# Minibinder variants against a PPOX class F420-dependent oxidoreductase

The target was a PPOX class F420-dependent oxidoreductase from a Candidatus Bathyarchaeota archaeon.

Target sequence: METRNTTQPAGVDPPTAKLADLAAEQYLVIETYRKNGDPVRTPVWFVEHQGIIYVRTNRDTGKVKRIRRNPHVRIAPSTARGIPKSDWIEAEAIIIASEGEAKAAFSLLKTKYGIQYRLIRFIHWLQTRKDRSVALRIRI

Starting binder: MAKKKKLTPEEEKRAEAFLKVGDFPDADYEVVAELLFYEILPEKAEELLEALKAADSGDPEAIRRFLRLAKKHYRALRRELRRRLRERRRQ

Computed backbone of the complex, before any changes:
């Protein structure tokens, strides 16, 4: 039996390696849970920064309600349609209360997705003048 | 070259939510809008992207062109989505 690196740094190697794999991906699927435990899978834009995953979402979505009740989620890199591309990763999602942190997260998303972000945000503005966005913080 | 795909039932729900001024109970607007725009009207989506790049110069003519195209293509997307949803429901 082969033994490798028995002195594993706590909480560094597995989460950091999974975060590095995620950082280059275009989409993330988030699995949140209804009261009865049924999973709901939603594809999102996301950005990784300093070990934290940030997501911009609408505060009125079911995913936000479900996260308020149960912050335990699963995430995976995904297609735009929400089809996972790899194994699920257990994580915790929190709705960011700090306006400064939320604005920083939105700025990171703007940088990651570039001009497509700006175009889509403008199309959203044409449809509605309300900005009901919140930022999620996801830690694995 | 992107293939034209029939909307799945889930995508039909997202298209309906998009048409009702962004009521997206189980999806983020950004991903749904990107998917719908590039799948339904890819050439218009690209034209808008290029117009926005040009508008970044601050040139008033480029800005006016972007705003004009954005409104025009947004309306075209909505019209096409309504057409596809109506035809699918008849089937």
């Amino acid at each position: 039996m082969e033994t490798r690196n028995t002195t594993q740094p706590a909480g560094v190697d597995p989460p950091t390696a999974k975060l590095a794999d995620l950082a280059a991906e275009q989409y993330l699927v988030i699995e949140t849970y209804r009261k009865n435990g049924d999973p709901v899978r939603t594809p999102v834009w996301f950005v990784e920064h300093q070990g934290i995953i940030y997501v911009r979402t609408n505060r009125d979505t079911g995913k936000v309600k479900r996260i308020r009740r149960n912050p335990h989620v699963r995430i995976a890199p995904s297609t735009a349609r929400g089809i996972p591309k790899s194994d699920w990763i257990e994580a915790e999602a929190i709705i960011i209360a700090s306006e400064g942190e939320a604005k920083a997260a939105f700025s990171l998303l703007k940088t990651k997705y570039g001009i497509q972000y700006r175009l889509i945000r403008f199309i959203h503005w044409l449809q509605t003048r309300k900005d009901r966005s919140v930022a999620l913080r996801i830690r694995i | 070259m992107a293939k034209k795909k029939k909307l799945t039932p889930e995508e039909e729900k997202r298209a309906e939510a998009f048409l009702k001024v962004g009521d997206f109970p189980d999806a983020d607007y950004e991903v749904v809008a990107e998917l719908l725009f590039y799948e339904i009207l890819p050439e218009k989506a690209e034209e808008l992207l290029e117009a926005l790049k040009a508008a970044d110069s601050g040139d008033p003519e480029a800005i006016r062109r972007f705003l004009r195209l954005a409104k025009k293509h947004y309306r075209a997307l909505r019209r096409e989505l309504r057409r596809r949803l109506r035809e699918r429901r008849r089937q």

Nothing was measured in the lab, and every structure and outcome here is a computed prediction.

1. The Arg14→Ile, Glu30→Asp variant was predicted to bind far less tightly than the reference (the best design so far, here the starting binder). Arg14 had rested on the target's Pro43, while Glu30 had packed against Trp45 and Ile120 and formed salt bridges with Arg56 and Arg121. The variant could not be placed reliably, so neither swap could be singled out.

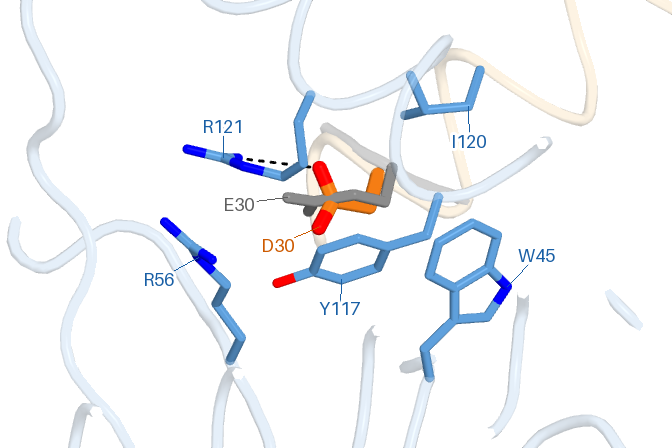
Glu30→Asp near the target's Trp45, Arg56, Ile120 and Arg121, with the old side chain gray, the new one orange and target residues blue. These views use one predicted model apiece and draw its polar contacts as dashes; the text counts only contacts that most of the models share.

2. With Leu19→Tyr and Lys20→Arg, predicted binding was weaker than the reference's. Both original residues, in the binder's first helix, had only grazed the target's Gln127. Such marginal contacts did not explain the loss, and the variant's own position was uncertain.

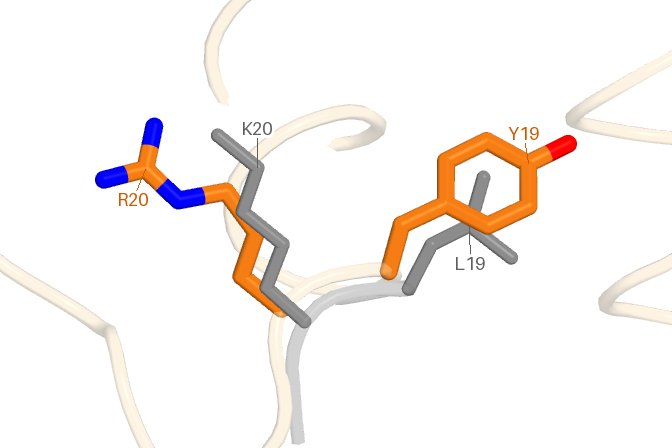
Leu19→Tyr and Lys20→Arg, with no target residue near enough to draw.

3. Leu19→Pro with Ala33→Val weakened the modelled interface. Ala33, in the second helix, had sat against the target's Ile120. Branched valine may have crowded that spot, or proline may have distorted the first helix, but there was no dependable pose to check either idea against.

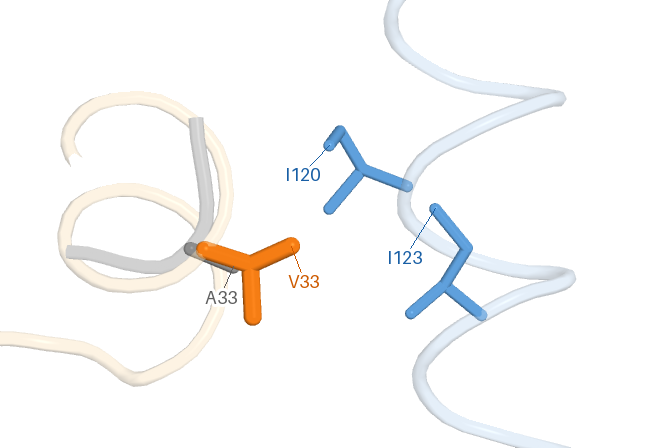
Ala33→Val beside the target's Ile120 and Ile123.

4. The effect of Asp26→Pro and Arg78→Glu was to reduce predicted binding. Asp26, in the loop before the second helix, had touched the target's Val40 and paired with Arg66, whereas Arg78 had only brushed Gln127. Proline cannot form that salt bridge and restricts the backbone, which may have mattered, though the new complex was too uncertain to tell.

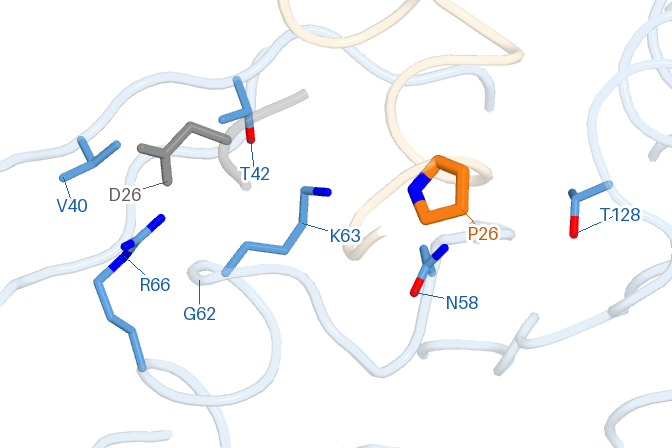
Asp26→Pro, with the variant laid onto the earlier design's pose near the target's Val40, Lys63 and Arg66.

5. The Tyr29→Glu, Lys53→Arg variant was expected to bind much less tightly than the reference. Tyr29 had lain along the target's Ile120, Ile123 and His124, hydrogen bonding to the backbone there and to Gln127. Lys53 had touched Ile115. No reliable placement emerged, but losing the ring was the likelier cause, since glutamate is a poor cover for a largely nonpolar helix face.

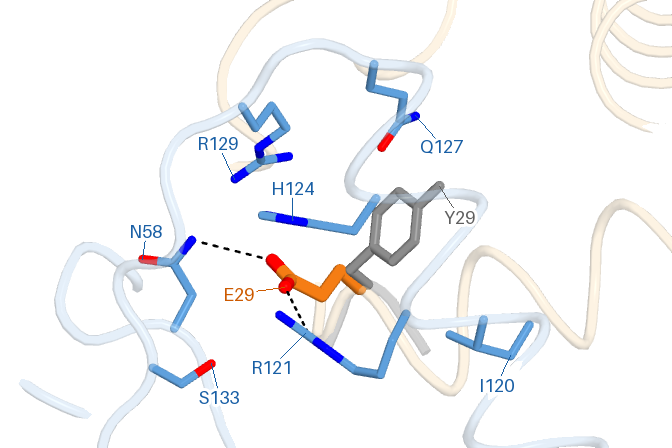
Tyr29→Glu near the target's Ile120, Arg121, His124 and Gln127.

6. For Arg14→Ser with Pro25→Glu, computed binding was on par with the reference, which was retained. Ser14 had no consistent target contact, and Glu25 only skimmed Thr61 and Gly62, without the backbone hydrogen bond Pro25 had made to Gly62. Neither that bond nor Arg14's contact with the target's Pro43 appeared essential in this design.

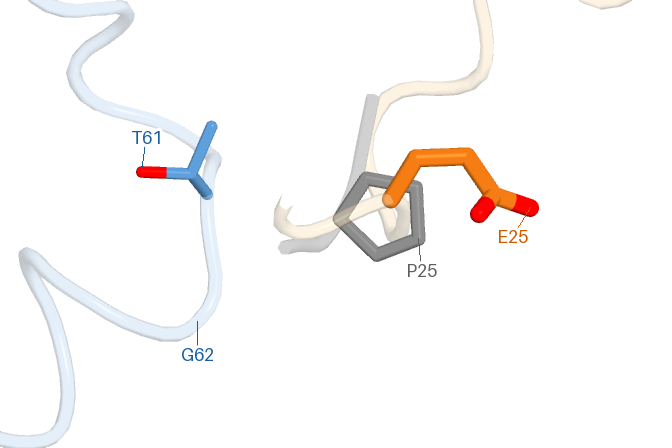
Pro25→Glu next to the target's Thr61 and Gly62.

7. Glu30→Asp with Leu67→Ile greatly strengthened the modelled interface, and this variant became the reference. The shorter Asp30 kept both salt bridges, to the target's Arg56 and Arg121, and still packed on Trp45 and Ile120. Ile67 met Phe122 as leucine had. Elsewhere, the binder's Tyr38 gained packing and a hydrogen bond with Gln116, while Glu34 lost its bond to that residue. A shorter acid may have let the helix settle better, but Asp30 had also been in variant 1, so it did not guarantee a gain.

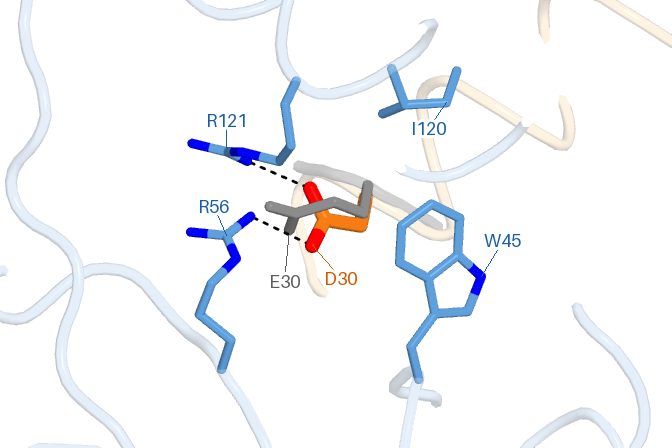
Glu30→Asp among the target's Trp45, Arg56, Ile120 and Arg121.

8. What Asp26→Glu and Asp30→Glu did to predicted binding was reduce it sharply. Glu26 reached the target's Arg66, where Asp26 in this reference had only grazed residues 41 to 43. Glu30 kept the salt bridge to Arg121 but lost the one to Arg56, and the binder's Val21 came away from Gln127 and Thr128. The new bridge at the edge apparently did not make up for these losses.

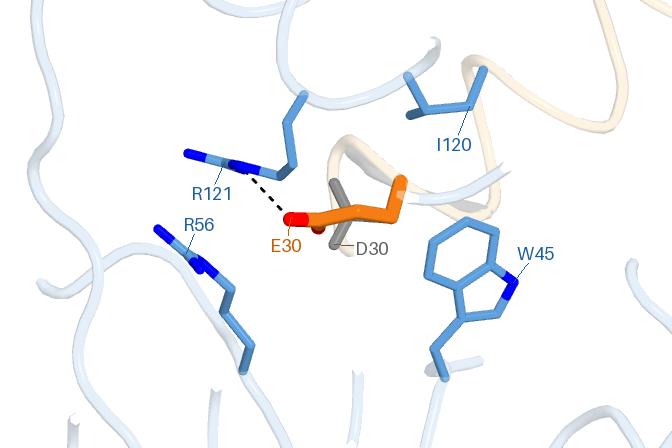
Asp30→Glu among the target's Trp45, Arg56, Ile120 and Arg121.

9. The Glu34→Gln, Tyr38→Glu variant was predicted to bind more tightly and became the reference. Gln34 preserved the hydrogen bonds to the target's Tyr27 and Trp45, and Glu38 kept the bond to Gln116 while giving up the ring's packing. The binder's Pro25 also regained its backbone bond to Gly62. A neutral amide may have been easier to bury beside Trp45 and Ile120 than a carboxylate, though the swaps were not tested separately.

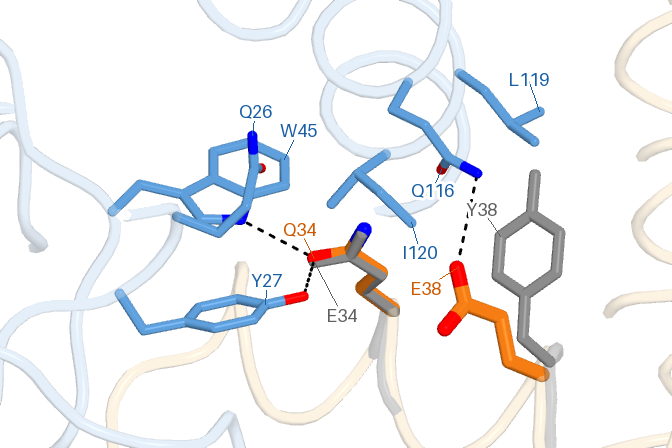
Glu34→Gln and Tyr38→Glu near the target's Tyr27, Trp45, Gln116 and Ile120.

10. With Tyr29→Gln and Glu38→Lys, computed binding was weaker than the reference's. Gln29 stayed against the target's His124 but lost Ile120 and Gln127, and Lys38 no longer hydrogen bonded to Gln116. The binder's Asp30 picked up bonds to His124, which seemingly did not compensate for the thinner coverage of that target helix.

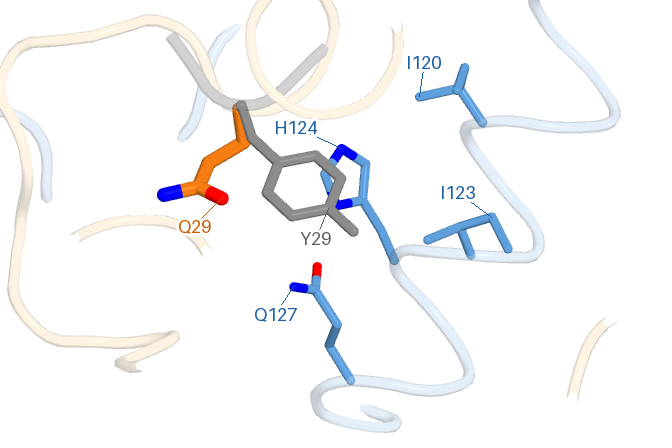
Tyr29→Gln beside the target's Ile120, Ile123, His124 and Gln127.

11. Ile67→Val with Tyr74→Asn strengthened the modelled interface, and both swaps were carried into the new reference. In the fourth helix, Val67 packed against the target's Phe122, which Ile67 had by then been only grazing. Asn74 kept tyrosine's contacts with Ile123 and Gln127 and added a hydrogen bond to Gln127. Smaller side chains may have let this helix sit closer, although the binder's Phe18 and Tyr29 each lost a hydrogen bond.

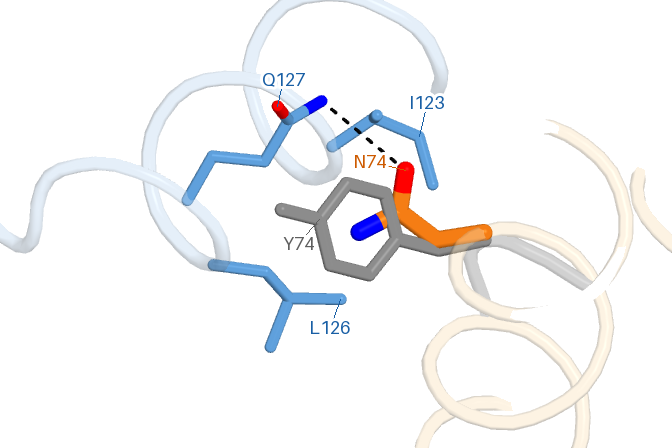
Tyr74→Asn facing the target's Ile123, Leu126 and Gln127.

12. Arg14→Tyr and Asp28→His together reduced predicted binding. Tyr14 removed a like-charge approach to the target's Arg81 but made little contact itself. His28 bonded to the backbone of Trp45 and Arg56, at the cost of Asp28's salt bridge with Lys63 and hydrogen bond to Thr57. A small acid probably suited this spot beside a lysine better.

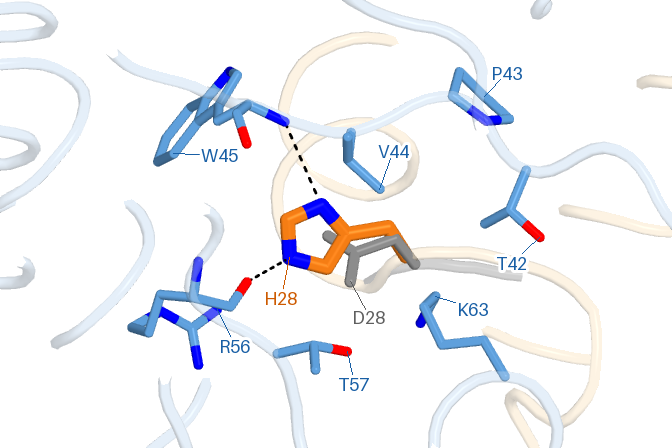
Asp28→His near the target's Val44, Trp45, Arg56, Thr57 and Lys63.

13. The Asp26→Arg, Leu52→Phe variant was expected to bind far less tightly than the reference. Asp26 had been bridging the target's Arg34 and Arg66, and Leu52, in the third helix, had nestled against Ile115, Arg118 and Leu119. Charge repulsion and crowding by the larger ring were both plausible, but the variant had no trustworthy pose to distinguish them.

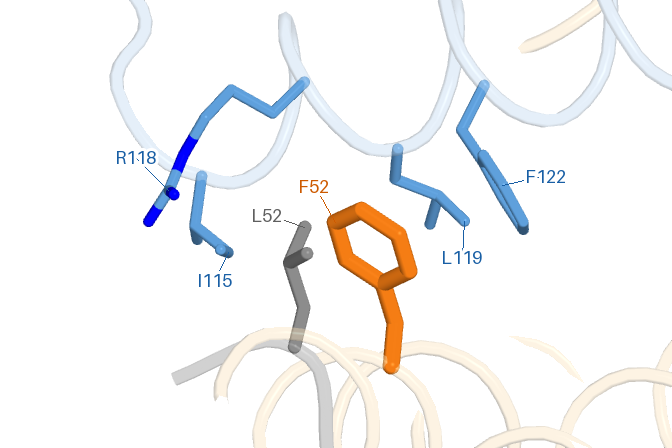
Leu52→Phe against the target's Ile115, Arg118, Leu119 and Phe122.

14. For Tyr29→Trp with Gln34→Asn, computed binding was much weaker than the reference's. Trp29 still covered the target's Ile120 and His124 but lost the packing and hydrogen bond with Gln127. The shorter Asn34 bonded to Tyr27 and Gln116 but no longer to Trp45. Side chains of similar chemistry may thus have had the wrong shape and reach.

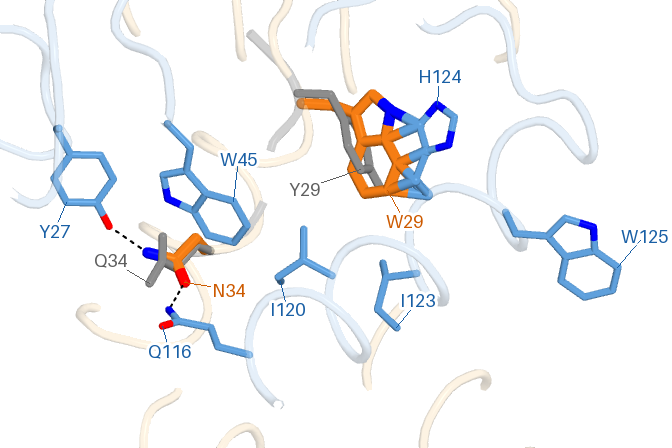
Gln34→Asn and Tyr29→Trp near the target's Tyr27, Trp45, Gln116, Ile120 and His124.

15. Arg14→Trp with Arg78→Thr greatly weakened the modelled interface. Trp14 lay against the target's Arg81 as arginine had, but the short Thr78 lost the hydrogen bond to Gln127. The binder's Phe18 and Asn74 also left Ile123, suggesting a looser hold on that end of the target helix.

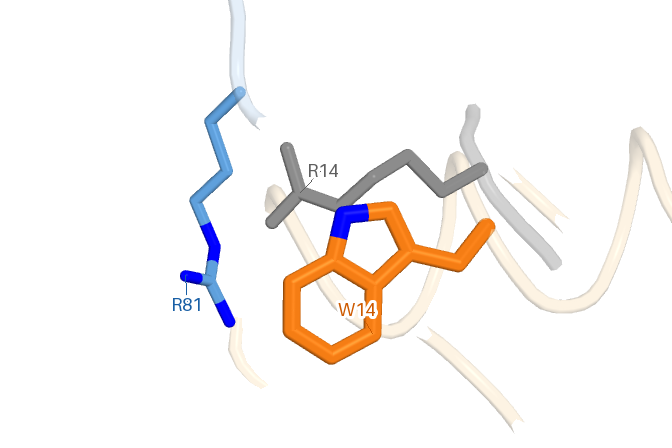
Arg14→Trp beside the target's Arg81.

16. The predicted effect of Arg14→Lys and Val21→Pro was a steep drop in binding. Lys14 made no lasting target contact. Val21, in the loop after the first helix, had touched the target's His124, Gln127 and Thr128, while proline reached only Gln127. Since an earlier design had tolerated losing contact at position 14 (variant 6), the loop swap was the likelier cause.

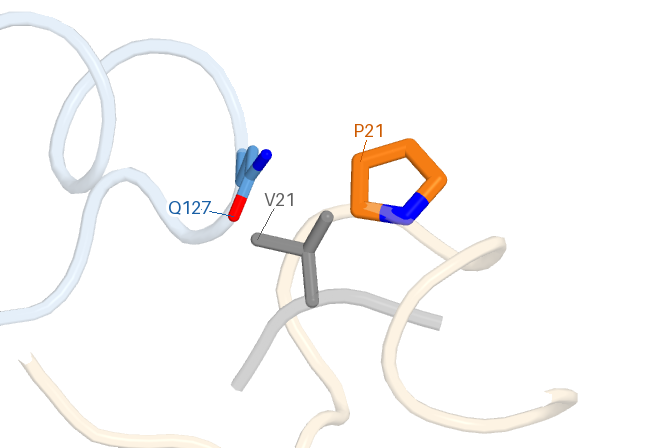
Val21→Pro near the target's Gln127, with the old binder laid onto the new pose.

17. The Val21→Gly, Asp30→Glu variant was predicted to bind much less tightly than the reference. Glycine gave up nearly all of valine's packing, and the binder's Phe18 lost the target's Ile123. Glu30 held both salt bridges this time, so a missing bridge could not be a general explanation for glutamate's results. The missing valine side chain may have contributed.

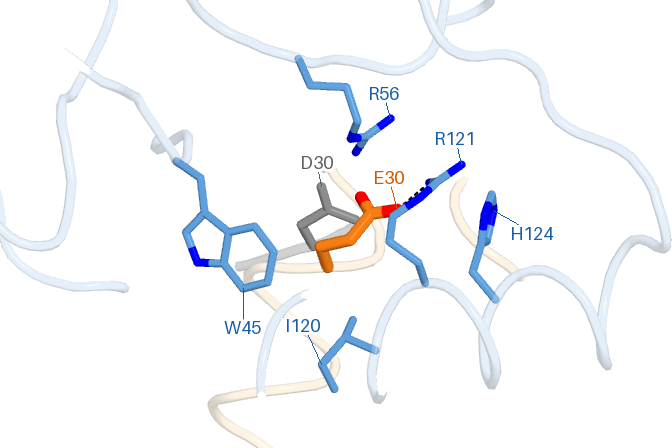
Asp30→Glu among the target's Trp45, Arg56, Ile120, Arg121 and His124.

18. With Ala27→Leu and Tyr29→Lys, expected binding was far weaker than the reference's, and no clear binding position emerged. Ala27 had only skimmed the target's Thr42 and Lys63. Lysine removed the ring that had spanned Ile120, His124 and Gln127 and may have brought a positive charge near Arg121, although leucine's bulk could also have interfered.

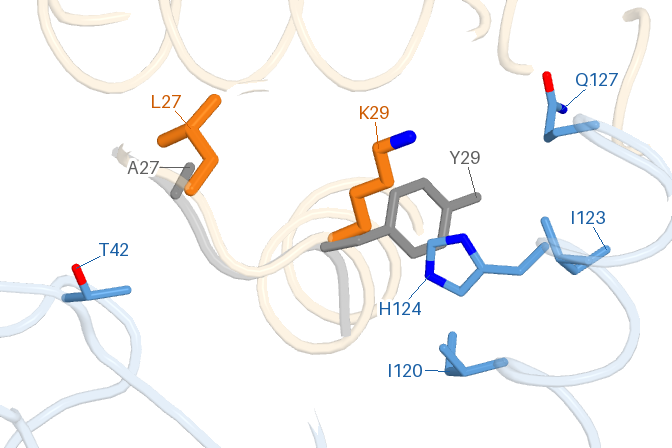
Tyr29→Lys and Ala27→Leu near the target's Thr42, Ile120, Ile123, His124 and Gln127.

19. Gly22→Ile with Ala27→Gly greatly weakened the modelled interface. Neither loop position had much target contact before or after, so direct contacts did not account for the result. The binder's Phe18, Val21 and Asp28 lost packing on Ile123, Thr128 and Val44 respectively, hinting that moving the glycine had reshaped the loop.

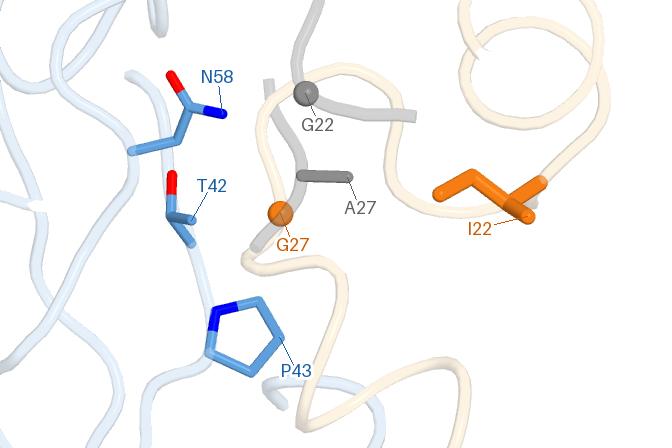
Ala27→Gly and Gly22→Ile near the target's Thr42, Pro43 and Asn58.

The best design overall was variant 11, carrying Glu30→Asp, Glu34→Gln, Tyr38→Glu, Leu67→Val and Tyr74→Asn. It was predicted to bind far better than the starting binder, with a confidently modelled interface.

Final binder: MAKKKKLTPEEEKRAEAFLKVGDFPDADYDVVAQLLFEEILPEKAEELLEALKAADSGDPEAIRRFVRLAKKHNRALRRELRRRLRERRRQ

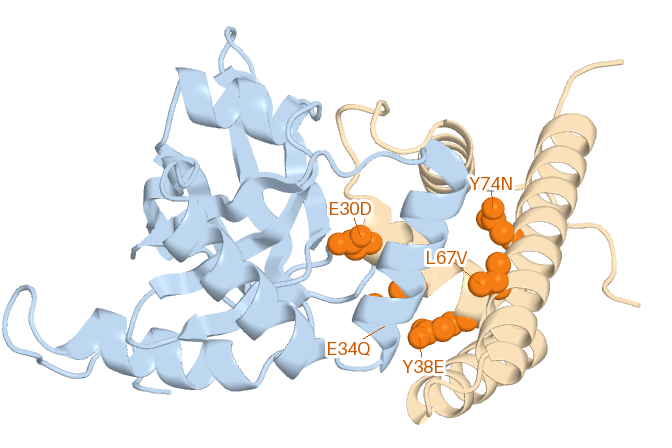
The whole final complex, with the target pale blue, the binder pale orange and side chains that differ from the start as orange spheres.

The predictions favored a binder that matched the target's basic patch with acids and covered its helix from Ile115 to Thr128 with closely fitting side chains. Because swaps came in pairs, the preferences at single positions remained inferences.

On the basic patch, the favored residues were short acids: Asp26 for the target's Arg34 and Arg66, Asp28 for Lys63 and Thr57, and Asp30 for Arg56 and Arg121. In the second helix, Tyr29 supplied a ring for the target's Ile120 and His124 and a hydrogen bond to Gln127. Gln34 had the reach to bond with both Tyr27 and Trp45, and Glu38 offered Gln116 a polar partner.

Along the target helix, the favored design placed nonpolar Leu52 on Ile115 and Leu119, Val67 on Phe122 and Val21 on His124 to Thr128, with polar Asn74 and Arg78 bonding to Gln127. The binder's Val31, Phe37, Leu48, Leu49 and Phe66 added packing, and its Glu39 and Asp56 added salt bridges, but none of these was varied.

The predictions argued against replacing the binder's Tyr29, lengthening or removing the three aspartates, and adding bulk at positions 33 and 52. They also disfavored new prolines or glycines at loop positions 21, 26 and 27, even where the original residue made little contact with the target.